A histidine followed by two prolines marked the site on this bacterial DUF433 domain-containing protein, in the loop joining a helix to a short strand. The design was a 70-residue minibinder. Nothing was assayed: all structures and effects on binding were a model's predictions.

Target sequence: MSTVEPIEVIHPHVERRSGIQGGRPVIKGTRFPVSSIVQNHRRGLSVDEILREFPHLQPAQVYDALSYYYDHREQIDREIEKLTDLERVAQNHPPTLQPTDDTCQGLPR

Starting binder sequence: QHFDYPVSEDFLAVLENMAFNEAKGKPEIQYAIFEAEDENGKYYVFLKRIEDDPYPGFYFEAIRAEKINQ

Backbone model:
Amino acid sequence: MSTVEPIEVIHPHVERRSGIQGGRPVIKGTRFPVSSIVQNHRRGLSVDEILREFPHLQPAQVYDALSYYYDHREQIDREIEKLTDLERVAQNHPPTLQPTDDTCQGLPR
Amino acid sequence: QHFDYPVSEDFLAVLENMAFNEAKGKPEIQYAIFEAEDENGKYYVFLKRIEDDPYPGFYFEAIRAEKINQ
């Protein structure tokens, strides 16, 4: 006796993976978080501008991330709020960015 | 994982994302160092650029955190 279930195709470009972004949604096959697309879009970037900023993303991935957001709005908004609060703490001391290992010899391993 | 100073997983993810955004278009940037503070004091978090497929082909991974002595 077999049961035929519909195959769900909702958000084909979004996944969660253990150990990636704390389990938060990412673009499938990448470490690129859905929340980053949402935050850039809310800052006023169009989809075209997001694709220019991240040129290896595809339009379908960006639109699917936005679609995922609106299906999970409360969850993603809470994630963004928490991450934004932690980001403010980090921004109190801007990071030091350093080049290759040769120029970073003074850094402990 | 073996940090001298414990840092929450959520805060590490924030630092990793911030380092990524600062290093976009700057392939020469291989390390990011953040100074942070909590109720126990100030500390550094050291992140290393990891090249990985597919593009955007890299991310930062926190490799060490250590207390800043006064």

At the start, the binder's first helix laid F11, V14 and M18 against the target helix spanning K82 to Q91. Its first strand paired with the target's, the backbones of binder Q30, Y31 and I33 hydrogen bonding to target Q98 and T96. Each mutant was made from, and compared with, the best design so far, called the parent.

The M18V and E35D mutant looked like a better binder than the parent in the prediction. In the first helix, M18 had rested against target A90 and Q91, whereas the shorter valine only grazed A90. In the first strand, shortening E35 to aspartate loosened its contact with target H93. These lighter contacts did not explain the gain, and neither change was tested alone. Both were carried forward.

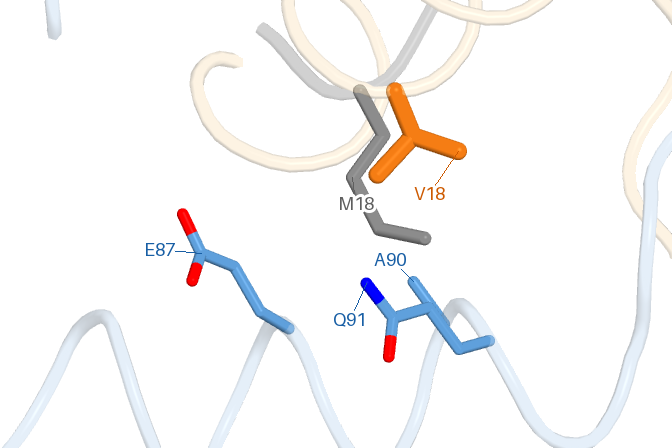
Binder M18V near target E87, A90 and Q91, with the old side chain gray, the new one orange and target residues blue. Dashes in these pictures mark polar contacts in a single prediction; the discussion ignores those that don't recur across predictions.

E9S appeared inconsequential for predicted binding. Glutamate and serine alike only brushed target G22 from this first-helix position, so the charge probably contributed little in this parent, which was retained.

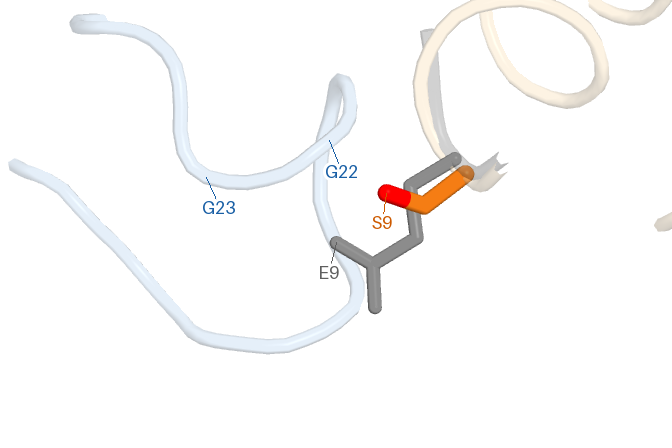
Binder E9S beside target G22 and G23.

In this model, F34M with P56A appeared to leave the binder far worse at binding the target. F34, in the first strand, had lain against target P95, while the binder's loop residue P56 had no stable partner. The mutant could not be placed reliably and was dropped. Aromatic rings stack well on proline, so losing the ring may have mattered, but so may loosening the loop.

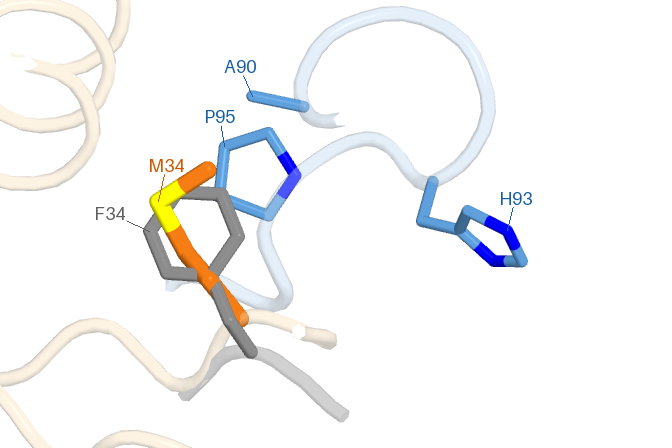
Binder F34M with target A90, H93 and P95.

Carrying F34Y and Y55H, the binder was impaired in predicted binding relative to the parent. Y34 preserved the contact with target P95. In a binder loop, Y55 had leaned on target F32 and H56, but the smaller histidine found no lasting contact. That loss was the more visible explanation, although a cost from the new hydroxyl at 34 could not be excluded. Neither change was kept.

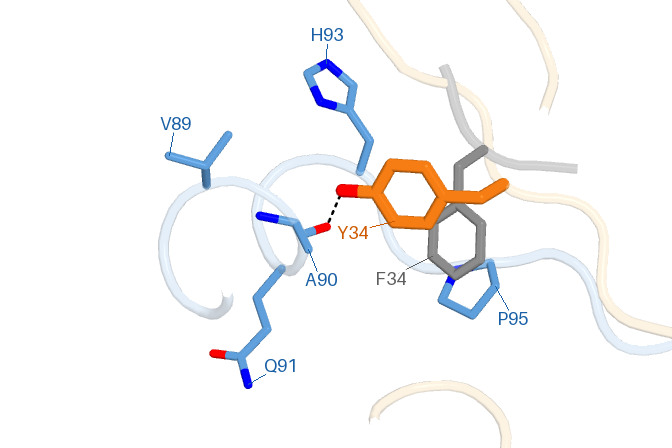
Binder F34Y near target V89, A90, H93 and P95.

Against a mutant with F11L and V14F, the parent was predicted to be by far the better binder, and it stayed. In its first helix, F11 had covered target L86 and V89, and V14 had met L86 and E87. The mutant had no dependable placement. Shrinking one side chain and enlarging its neighbour plausibly spoiled the fit around target L86, even though both remained hydrophobic.

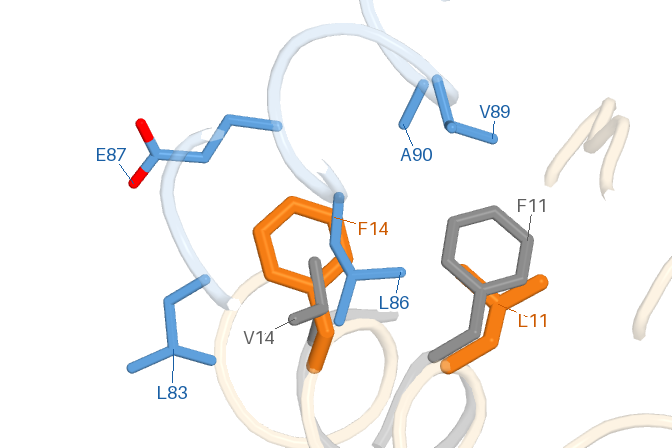
Binder F11L and V14F facing target L83, L86, E87, V89 and A90.

The A13D mutant looked like a worse binder than the parent in the model and was set aside. A13, in the first helix, had touched target Q21. Aspartate kept that contact and added a hydrogen bond to the backbone of target G22 and a salt bridge to R24, so the contacts alone did not explain the loss. Stripping water from the carboxylate may have cost more than those bonds repaid.

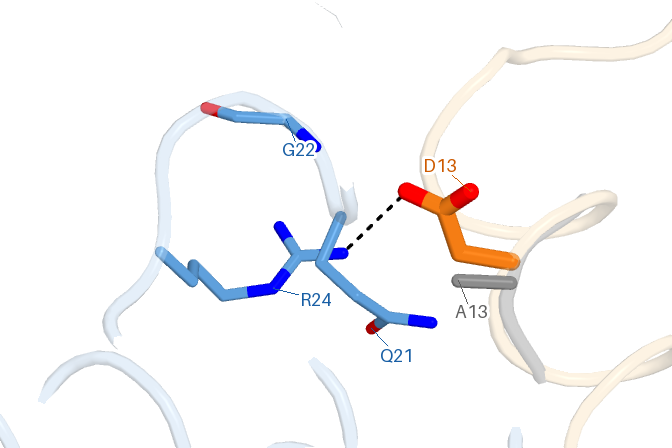
Binder A13D beside target Q21, G22 and R24.

V18W appeared highly detrimental to predicted binding. Valine had only skimmed target A90, yet with tryptophan the model found no convincing bound arrangement. The rigid indole was probably too bulky for the space between the binder and target helices. The parent kept its valine.

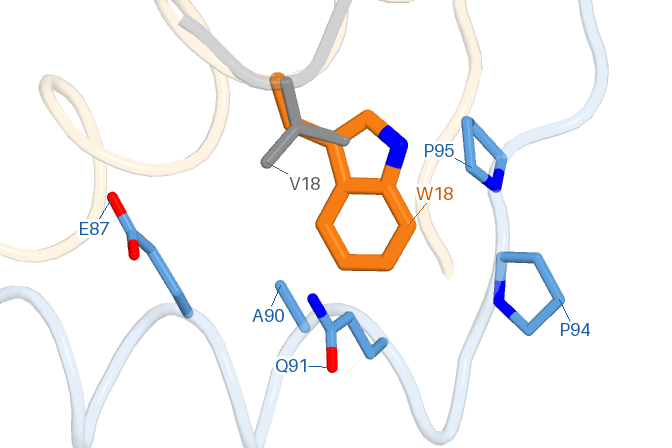
Binder V18W among target E87, A90, Q91, P94 and P95.

In this model, D10P with E28Q appeared to leave the binder much worse at binding. D10, in the first helix, had formed salt bridges with target R24 and K82, and loop residue E28 had rested on target P99. No trustworthy complex emerged, and the pair was discarded. Proline removed a charge and a backbone hydrogen bond donor and may have distorted the helix, but its effect was not separated from that of E28Q.

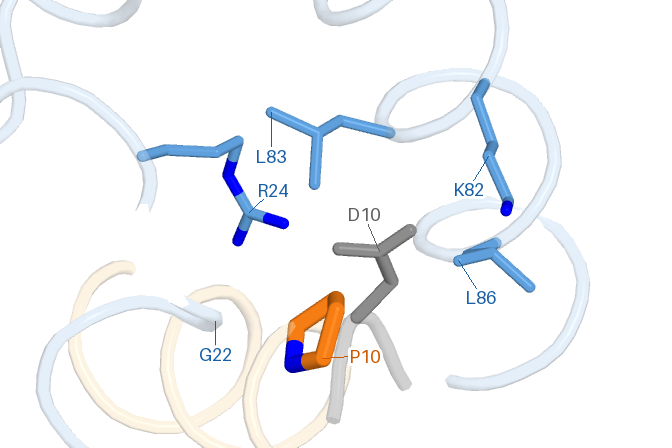
Binder D10P, laid onto the earlier design's pose, near target R24, K82 and L86.

With A36M, the binder was improved in computed binding over the parent. A36, in the first strand, had made no consistent contact, whereas methionine reached target H93. Binder D35 also gained a backbone hydrogen bond to H93, and binder Y44 settled against target L107. The long, flexible side chain seemed to cover the histidine and help seat the strand. This mutant became the parent.

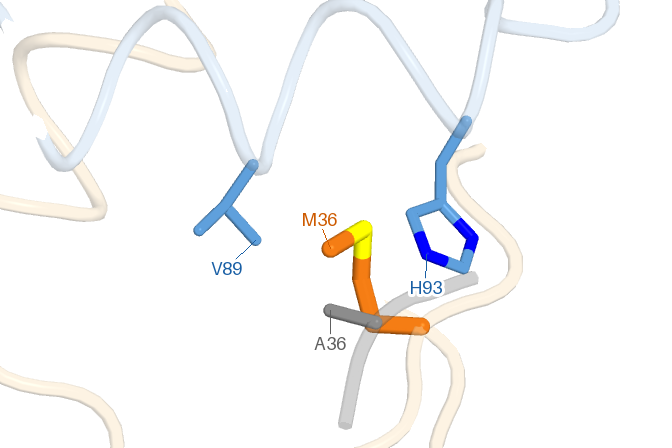
Binder A36M with target V89 and H93.

Had F11Y and E28Q gone ahead, the parent would have been much the better binder, by prediction, so it was retained. F11 had spanned target L86 and V89, but tyrosine held only L86. At binder loop position 28, a faint contact with target P99 became faint contacts with Q98 and P99. A hydroxyl may have been unwelcome on the hydrophobic patch, though E28Q had now appeared in two badly impaired mutants and could not be cleared.

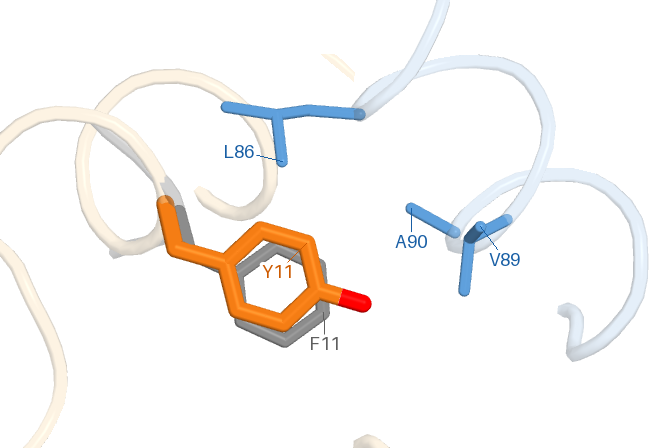
Binder F11Y facing target L86, V89 and A90.

The D10A mutant looked like neither a better nor a worse binder than the parent in the model. Alanine gave up the salt bridges to target R24 and K82 and made only glancing contact with K82 and L86. Exposed ion pairs often yield little net benefit, and alanine's preference for helices may have offset the loss. This suggested that lost charge alone had not caused the earlier result with D10P. The parent stood.

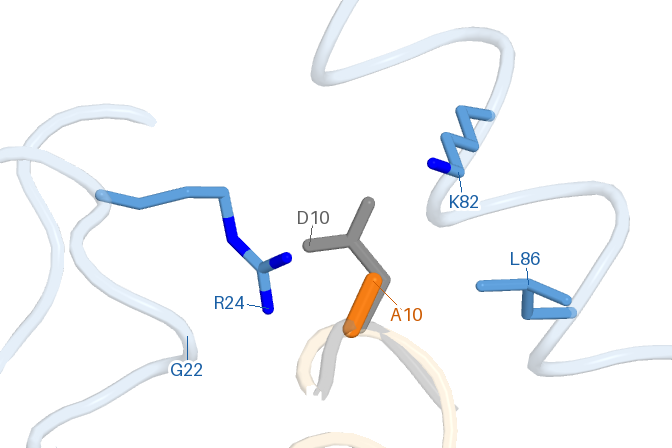
Binder D10A near target G22, R24, K82 and L86.

I29S with I33F appeared to make no real difference to predicted binding and was not adopted. In the loop before the first strand, I29 had contacted target L97 and Q98, and serine kept only L97. F33 retained isoleucine's backbone bond to target T96 and its contact with Q98, but lost L107. Elsewhere, binder V18 gained target P95 while binder E22 lost target L97. Because strand pairing runs through the backbone, it may have cushioned these changes.

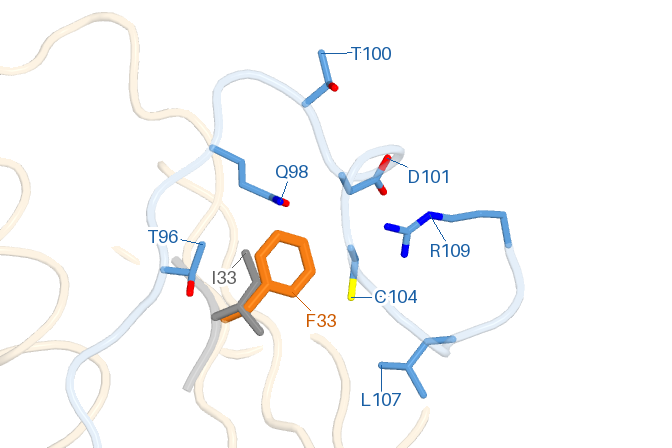
Binder I33F with target T96, Q98, C104 and L107.

In this model, D10E with V18M appeared to leave the binder better at binding the target. E10 bridged to target K82 but no longer to R24. The restored methionine lay against target A90, Q91 and P94, where valine had scarcely reached A90 and P95, while binder Y44 lost target L107. Fuller packing at 18 was a plausible cause, but it was not isolated, and the reverse change had been part of an earlier gain, so context may have mattered. Both changes passed into the new parent.

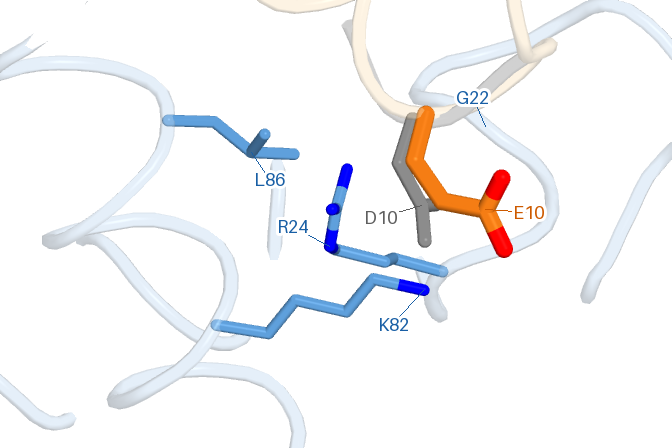
Binder D10E beside target G22, R24, K82 and L86.

Carrying A13D and M18L, the binder was severely impaired in predicted binding, and the parent remained. D13 kept alanine's contact with target Q21 and again paired with R24, but binder N17 lost its hydrogen bond to Q21. L18 held target A90 while giving up Q91 and P94. Aspartate had already been unfavorable alone, and reduced packing at 18 may have added to its cost.

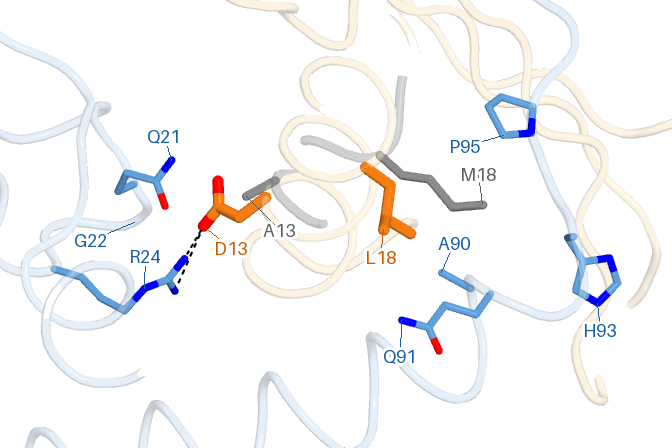
Binder A13D and M18L with target Q21, G22, R24, A90 and Q91.

Had E10D and V14F been adopted, the model expected the parent to remain the far better binder, so both were dropped. D10 preserved the salt bridge to target K82. F14 added target L83 and A90 to valine's L86 and E87, but binder F11 lost target V89 and binder M18 lost target Q91 and P94. The ring probably wedged the helices apart at its neighbours' expense. That reading fitted both mutants containing V14F, although neither isolated it.

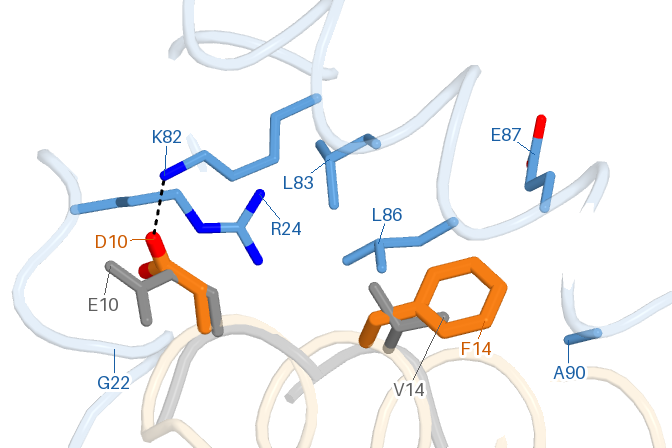
Binder V14F and E10D near target R24, K82, L83, L86, E87 and A90.

The M18L and P54G mutant looked about as good a binder as the parent in the prediction and was not taken forward. Leucine kept target A90 and Q91 but not P94. In a binder loop, glycine gave up proline's faint contact with target G29, and elsewhere binder Y31 lost target C104. Leucine thus seemed tolerable at 18, pointing to A13D, or the combination, as the trouble when those two were paired.

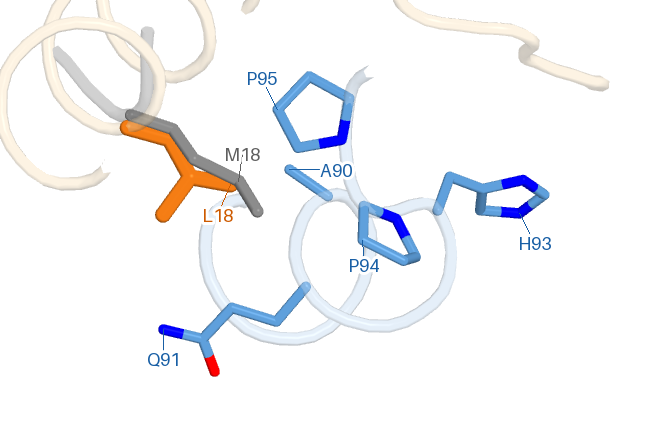
Binder M18L among target A90, Q91, H93, P94 and P95.

The best design overall was the one produced by D10E and V18M. It differed from the start by D10E, E35D and A36M, was predicted to bind far better, and had a confidently modelled interface.

Final binder sequence: QHFDYPVSEEFLAVLENMAFNEAKGKPEIQYAIFDMEDENGKYYVFLKRIEDDPYPGFYFEAIRAEKINQ

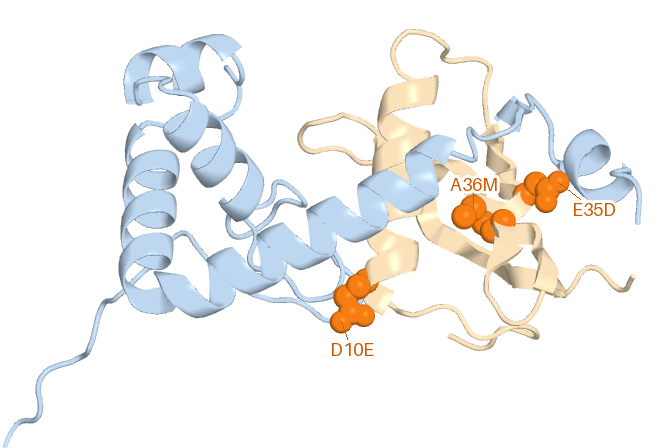
The whole final complex, with the target pale blue, the binder pale orange and side chains that differ from the start as orange spheres.

The predictions favored a closely fitted hydrophobic face on the binder's first helix: phenylalanine at 11 over target L86, V89 and A90, a compact valine at 14 against target L86 and E87, and a medium aliphatic side chain at 18, where methionine reached furthest but valine and leucine also served. Beside target Q21, they favored alanine at binder position 13, with N17 supplying a hydrogen bond. Position 10 accepted glutamate, aspartate or alanine, so its salt bridges seemed optional.

Along the binder's first strand, the favored designs kept backbone pairing with target T96 and Q98, phenylalanine at 34 on target P95, and aspartate at 35 and methionine at 36 against target H93. A36M was the only change to improve predicted binding on its own. Binder Y55 stayed against target H56, while positions 9, 29, 33 and 54 appeared more forgiving. The predictions argued directly against aspartate at 13 and tryptophan at 18. From paired changes only, they also discouraged proline at 10, phenylalanine at 14, and the replacements tried for binder F11, E28, F34, Y55 and P56.